Student: How can a nanobody grip a site that mixes greasy side chains with exposed backbone, whose polar groups need partners once water is displaced? The target is a DUF3010 domain-containing protein from Gammaproteobacteria.

Target: MKIFAVELKGKEANLCLLSLKQGMFSIPDCRSQKLVLSDAFDNQQMRQFQKSFQKLIEDYQVEHVVIKTRETRGKHAGSAESFKMETAIQLIADLDVTFISNADIKEKLKRNPLSVDFRGTGLRQFQENAFVAGYAFLSK

Starting nanobody: QLQLVESGGGLVQAGGSLRLSCTASGSTYSMGWFRQGPGKEREFVAYIWRDGKNTFYADSVKGRFTISRDNAKNTLYLQMNSLKSEDTAVYYCAAQEDVVDELPVWGKGTRVTVSS

Modelled complex:
Amino acid sequence: MKIFAVELKGKEANLCLLSLKQGMFSIPDCRSQKLVLSDAFDNQQMRQFQKSFQKLIEDYQVEHVVIKTRETRGKHAGSAESFKMETAIQLIADLDVTFISNADIKEKLKRNPLSVDFRGTGLRQFQENAFVAGYAFLSK
Amino acid sequence: QLQLVESGGGLVQAGGSLRLSCTASGSTYSMGWFRQGPGKEREFVAYIWRDGKNTFYADSVKGRFTISRDNAKNTLYLQMNSLKSEDTAVYYCAAQEDVVDELPVWGKGTRVTVSS
Repeated sequence: MKIFAVELKGKEANLCLLSLKQGMFSIPDCRSQKLVLSDAFDNQQMRQFQKSFQKLIEDYQVEHVVIKTRETRGKHAGSAESFKMETAIQLIADLDVTFISNADIKEKLKRNPLSVDFRGTGLRQFQENAFVAGYAFLSK
Repeated sequence: QLQLVESGGGLVQAGGSLRLSCTASGSTYSMGWFRQGPGKEREFVAYIWRDGKNTFYADSVKGRFTISRDNAKNTLYLQMNSLKSEDTAVYYCAAQEDVVDELPVWGKGTRVTVSS
């Protein structure tokens, strides 16, 4: 199963491409580490964000998208842009999307500690939260 | 280069048990077992991550086979119970040295024959 793990933060979608095939976990090479939504009030930019994400899904044959959740209200709530990006992804036809919370990630990692040193992955530091979410989703 | 050496194969009666071992020449991120029966393609059997807790099984062996590892000895095990004639195959150890490696390193295999 090839997945995109996604952290939506501010105006950015941080991406991590992960693969689990017959128990073999790996990090395939990916051309894009993030997508940016500069102006969520611009209809063309919203459409371009969705189209760019969909093209990555198609080009890498991604089977599933895992989105790390965030608070919907309060002083620590996610940005308006983050929820618009989430909606644009959810509306892509025939795309399977799952949500994973911080609580879910913590529970998964408590049972199954991260066995991969992030520093050895070759991923950018801003991808770490997406990577950990995807790892937690793929682990048992 | 990482080297894998399987052992523990042999002849066993149907319904019997056998334990396979695979010793790696160095540490690994993950390890597993594959098998190739007569006239068949190599198929997945079981896989285990370095933590020893993330385990994966083919449906055909689930409940009968148990994969485990001892990281101090760089050794992988496969406990095979309730063996069937369909389990007759050459069993291959596989290992990933690094999480960015999409292809495993393979051992030379050990033969298991289940007689009726």

Tutor: It must match both shape and chemistry. All structures and effects here come from a model's predictions, not from measurements. Numbering is sequential along each chain, rather than by an antibody scheme. Each mutant is built on, and compared with, the best binder so far, the incumbent.

Student: What about arginine 50 to leucine with phenylalanine 56 to methionine? Arg50 grazes target Ser115, while Phe56 rests on target Leu20, Gly23 and Lys140.

Tutor: Predicted affinity decreases sharply. No reliable pose emerges, and either change could be responsible.

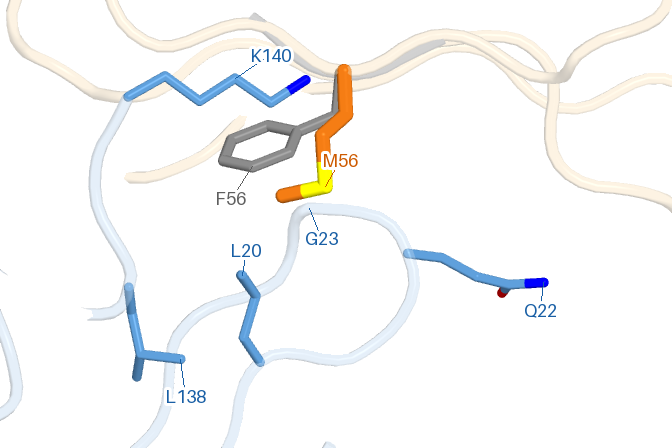
Phenylalanine 56 to methionine on the incumbent's pose, old side chain gray and new orange, with target Leu20, Gly23 and Lys140 in blue. In every panel, a dashed line is a polar contact in that particular model; the text counts only contacts that most of the models share.

Student: And phenylalanine 56 to glutamine alone, at that same patch?

Tutor: Computed binding goes far down, again without a dependable pose. A polar amide probably cannot replace the ring's broad nonpolar surface.

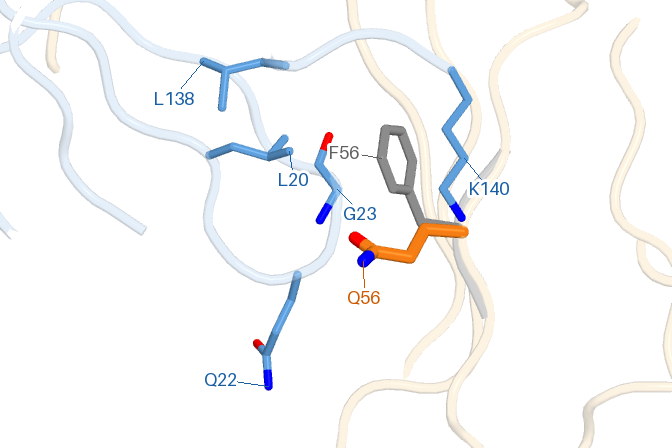
Phenylalanine 56 to glutamine on the incumbent's pose, near target Leu20, Gly23 and Lys140.

Student: Take valine 100 to threonine with aspartate 101 to glutamine. Val100 lies against target Thr121, and Asp101 brushes target Ser26.

Tutor: This is a better predicted binder and becomes the incumbent. Thr100 skims target Gly120 and Thr121, and Gln101 still brushes Ser26. Adding a hydroxyl or removing a charge may suit this polar edge, but the credit cannot be divided.

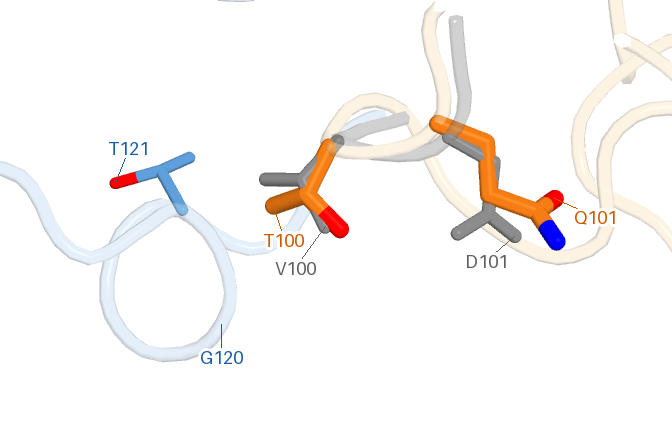
Valine 100 to threonine and aspartate 101 to glutamine, with target Gly120 and Thr121.

Student: What of tryptophan 49 to serine? The indole meets target Phe25, Tyr135 and Ser139 and hydrogen-bonds to the Gly23 backbone.

Tutor: The calculation strongly disfavors it and cannot place the binder reliably. Serine is presumably too small to span those residues.

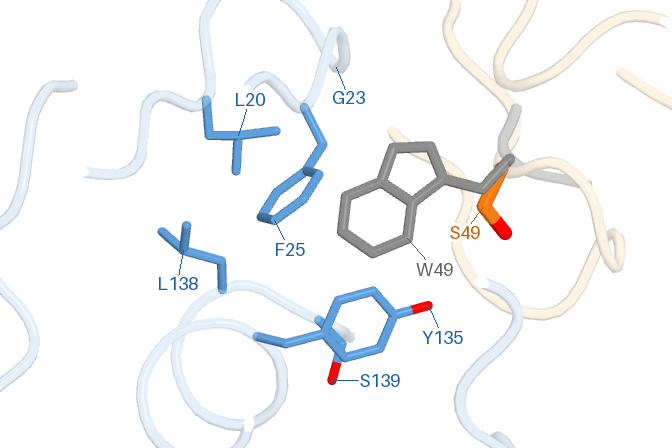
Tryptophan 49 to serine on the incumbent's pose, among target Gly23, Phe25, Tyr135 and Ser139.

Student: How about phenylalanine 56 to tyrosine, against target Leu20, Gly23 and Lys140?

Tutor: Predicted affinity decreases. Tyrosine keeps all three partners, so its contacts don't explain the loss; perhaps the hydroxyl is costly to bury.

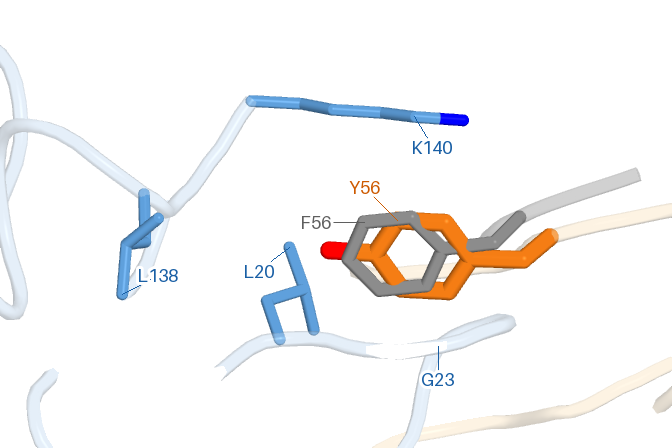
Phenylalanine 56 to tyrosine, beside target Leu20, Gly23 and Lys140.

Student: And tyrosine 29 to phenylalanine? Tyr29 sits on target Phe25 and Val116.

Tutor: This mutant is a poorer predicted binder. The pose shifts, Phe29 meets target Tyr135 instead, and binder Trp49 leaves target Phe25 and Tyr135. That disturbed aromatic packing may be the cost.

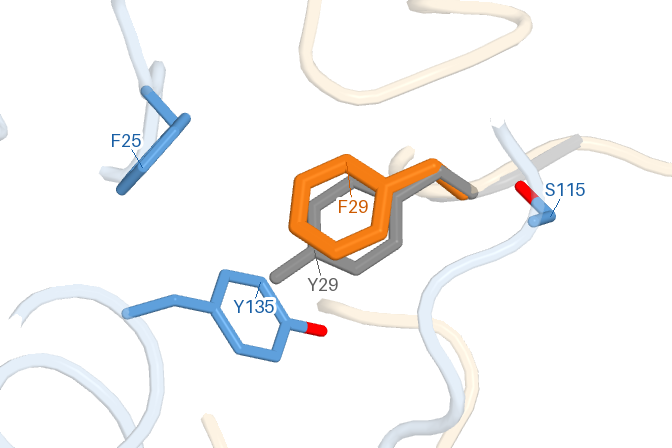
Tyrosine 29 to phenylalanine, with the old binder laid onto the new pose, near target Phe25, Ser115 and Tyr135.

Student: Consider valine 99 to leucine. Val99 nestles among target Phe25, Ile27 and Val116, with a backbone-to-backbone hydrogen bond to Ile27.

Tutor: Computed binding goes down. Leu99 retains only the Ile27 contacts, the binder shifts, and its Trp49 loses the bond to target Gly23. Leucine seems too long for this niche.

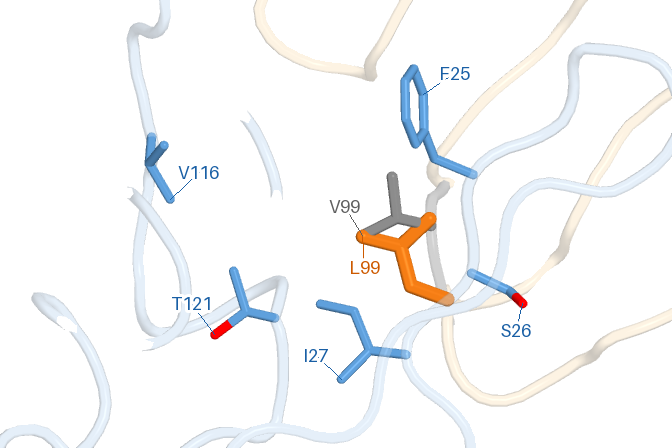
Valine 99 to leucine, among target Phe25, Ile27 and Val116.

Student: What about leucine 103 to glutamate? Leu103 has no consistent target partner.

Tutor: Predicted affinity increases greatly, making this the incumbent. Glu103 only grazes target Lys21 and Met24. Attraction to the lysine, or removal of exposed nonpolar surface, might help, though such light contacts hardly explain so large a gain.

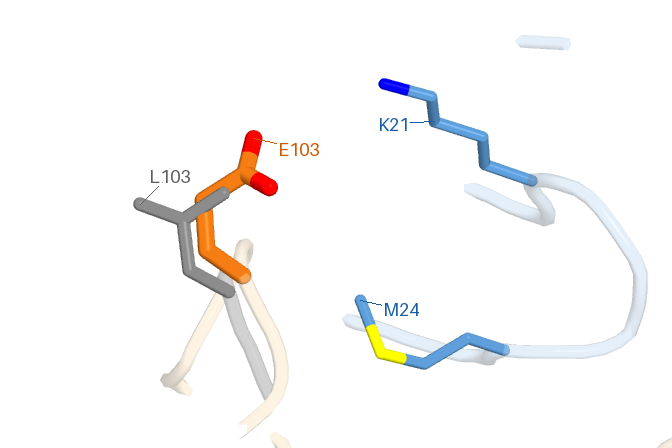
Leucine 103 to glutamate, near target Lys21 and Met24.

Student: And valine 99 to glutamine, in its niche of target Phe25, Ile27 and Val116?

Tutor: It is a far poorer predicted binder. Gln99 keeps the backbone bond but packs against Val116 alone, and binder Tyr29 loses target Phe25 and Val116. A long polar side chain likely disrupts this hydrophobic cluster.

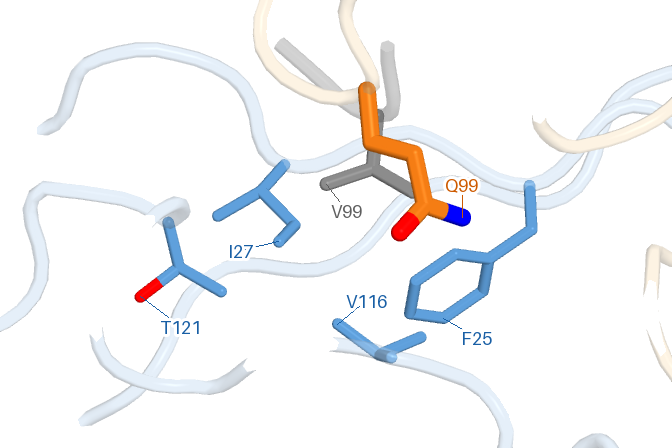
Valine 99 to glutamine, among target Phe25, Ile27 and Val116.

Student: Take glutamine 96 to tyrosine with glutamine 101 to methionine. Gln96 leans on target Met24 and hydrogen-bonds to the Phe25 backbone; Gln101 skims target Met24 and Ser26.

Tutor: Computed binding goes down steeply, leaving no trustworthy pose. Losing the amide's hydrogen bond is a plausible cause, but neither change is isolated.

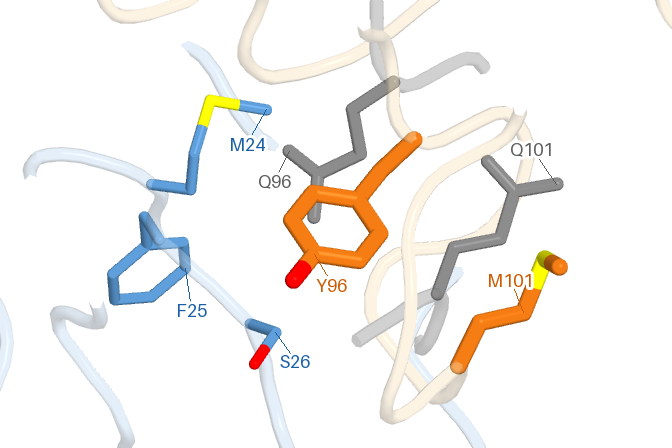
Glutamine 96 to tyrosine and glutamine 101 to methionine, with target Met24, Phe25 and Ser26.

Student: How does tyrosine 47 to valine fare? The ring covers target Gly23 and Met24.

Tutor: Predicted affinity is essentially unchanged, so the incumbent stays. Valine reaches both residues while some contacts elsewhere rearrange, suggesting the ring is dispensable.

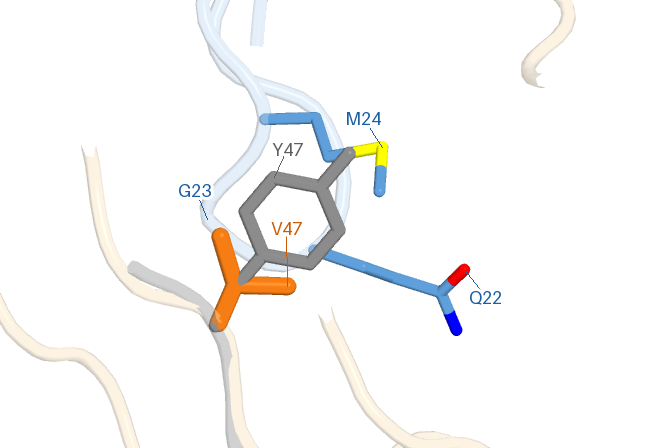
Tyrosine 47 to valine, beside target Gln22, Gly23 and Met24.

Student: And lysine 53 to glycine? Lys53 lightly contacts target Arg111, Asn112 and Pro113.

Tutor: The calculation favors it, and it is carried forward. Gly53 just brushes Asn112, while binder Trp49 gains packing with target Leu138, and binder Arg50 with target Ser115. Glycine may relieve repulsion from Arg111 or let the loop settle.

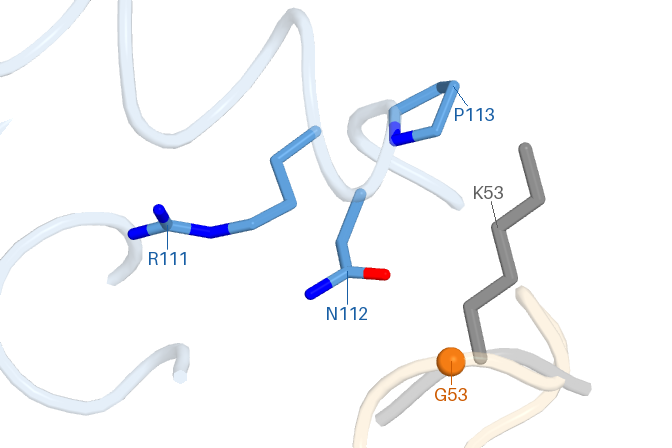
Lysine 53 to glycine, near target Arg111, Asn112 and Pro113.

Student: What of aspartate 98 to serine? Asp98 makes no lasting target contact.

Tutor: Computed binding stays about level, and the change is not kept. Ser98 scarcely reaches target Gly120, probably too little to matter.

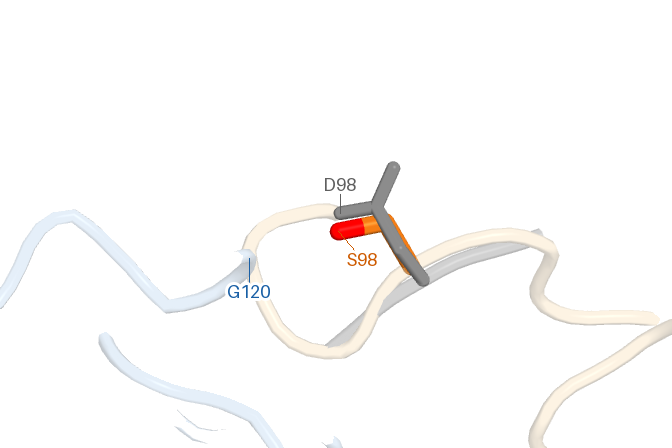
Aspartate 98 to serine, near target Gly120.

Student: What does tyrosine 29 to phenylalanine do in this incumbent, where Tyr29 touches target Phe25, Ser115 and Val116?

Tutor: Now predicted affinity increases, and the mutant takes over. Phe29 holds all three partners and adds target Tyr135. With Glu103 and Gly53 in the binder, the pose may be steady enough to benefit from a less polar ring. A change's effect can depend on its background.

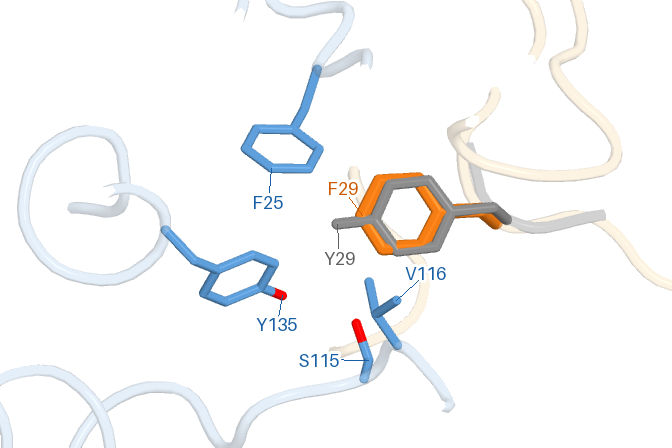
Tyrosine 29 to phenylalanine, among target Phe25, Ser115, Val116 and Tyr135.

Student: And phenylalanine 29 to arginine, amid those four target residues?

Tutor: That is heavily disfavored by the calculation, with no convincing pose. A charge is probably hard to bury in such largely nonpolar surroundings.

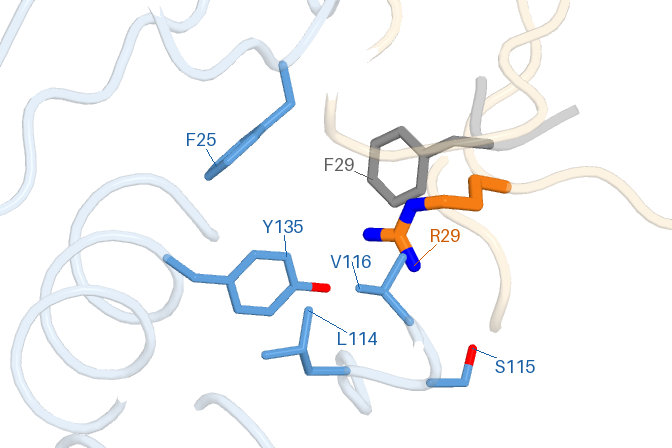
Phenylalanine 29 to arginine, with target Phe25, Ser115, Val116 and Tyr135.

Student: Consider aspartate 51 to glutamate with threonine 100 to serine. Asp51 grazes target Asn112, Pro113, Ser115 and Tyr135; Thr100 now rests on target Thr121.

Tutor: Predicted affinity decreases markedly. Glu51 presses on Ser115, which loses its packing with binder Phe29 and its backbone bond to binder Arg50. Ser100 merely skims target Ile27 and Thr121. Crowding by glutamate, the missing methyl group, or both could be responsible.

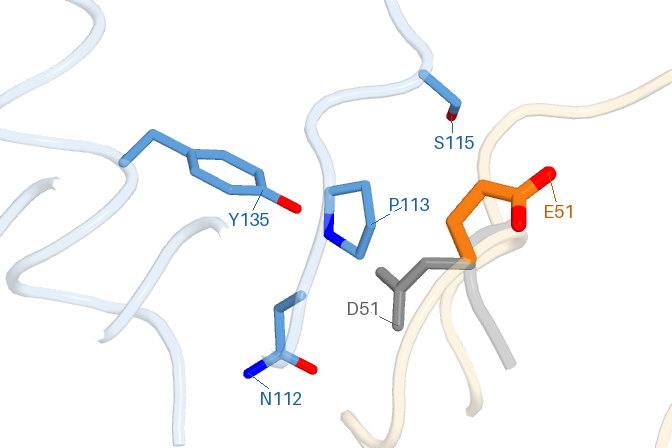
Aspartate 51 to glutamate, near target Asn112, Pro113, Ser115 and Tyr135.

Student: What about tryptophan 49 to arginine with threonine 55 to alanine? Trp49 bonds to target Gly23 and contacts Phe25, Tyr135, Leu138 and Ser139; Thr55 brushes target Lys140.

Tutor: Computed binding goes far down, and no pose is credible. As with serine, losing the indole is the likely cause, although the alanine may contribute.

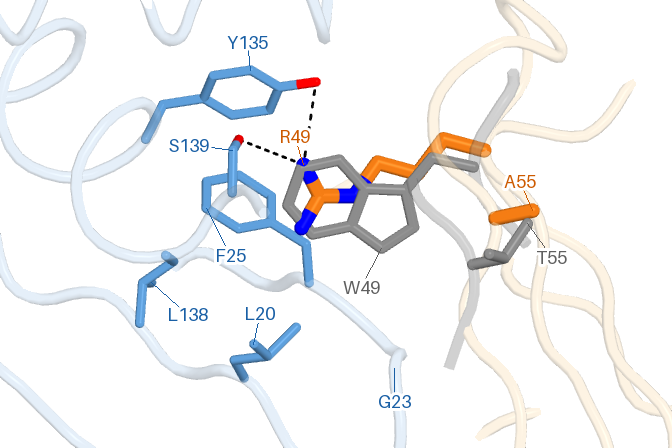
Tryptophan 49 to arginine and threonine 55 to alanine, with target Gly23, Phe25, Tyr135 and Leu138.

Student: Which design comes out best?

Tutor: The one carrying Phe29, Gly53, Thr100, Gln101 and Glu103. It is a far better predicted binder than the start, with a confidently modelled interface.

Its sequence: QLQLVESGGGLVQAGGSLRLSCTASGSTFSMGWFRQGPGKEREFVAYIWRDGGNTFYADSVKGRFTISRDNAKNTLYLQMNSLKSEDTAVYYCAAQEDVTQEEPVWGKGTRVTVSS

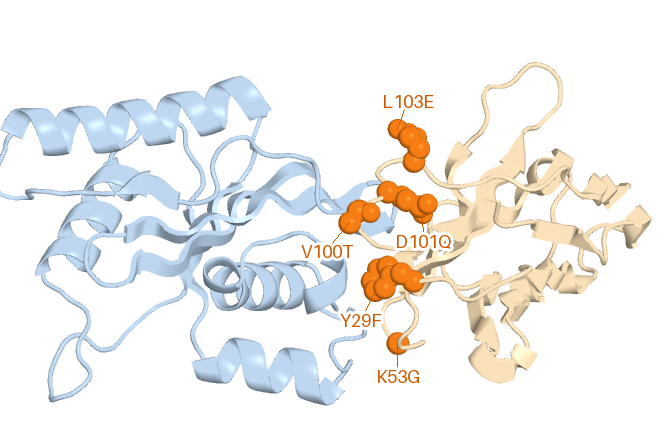
The whole final complex, target pale blue and binder pale orange, with side chains that differ from the start as orange spheres.

Student: So what does this target want from a binder?

Tutor: The predictions favor closely fitted nonpolar side chains around target Phe25: the binder's broad Trp49, compact Val99 and, in the final background, Phe29. Binder Phe56 adds a plain ring against target Leu20, Gly23 and Lys140.

Exposed target backbone finds partners too: Gly23 in binder Trp49, Phe25 in Gln96, Ile27 in Val99, Ser115 in Arg50 and Lys140 in Asn54. At the binder's rim, the calculation prefers glutamate at 103, glycine at 53 and the Thr100 and Gln101 pair, while tolerating valine at 47 and serine at 98.

The predictions argue against giving up the indole at 49, adding polarity at 56, placing arginine at 29 or lengthening the side chain at 99.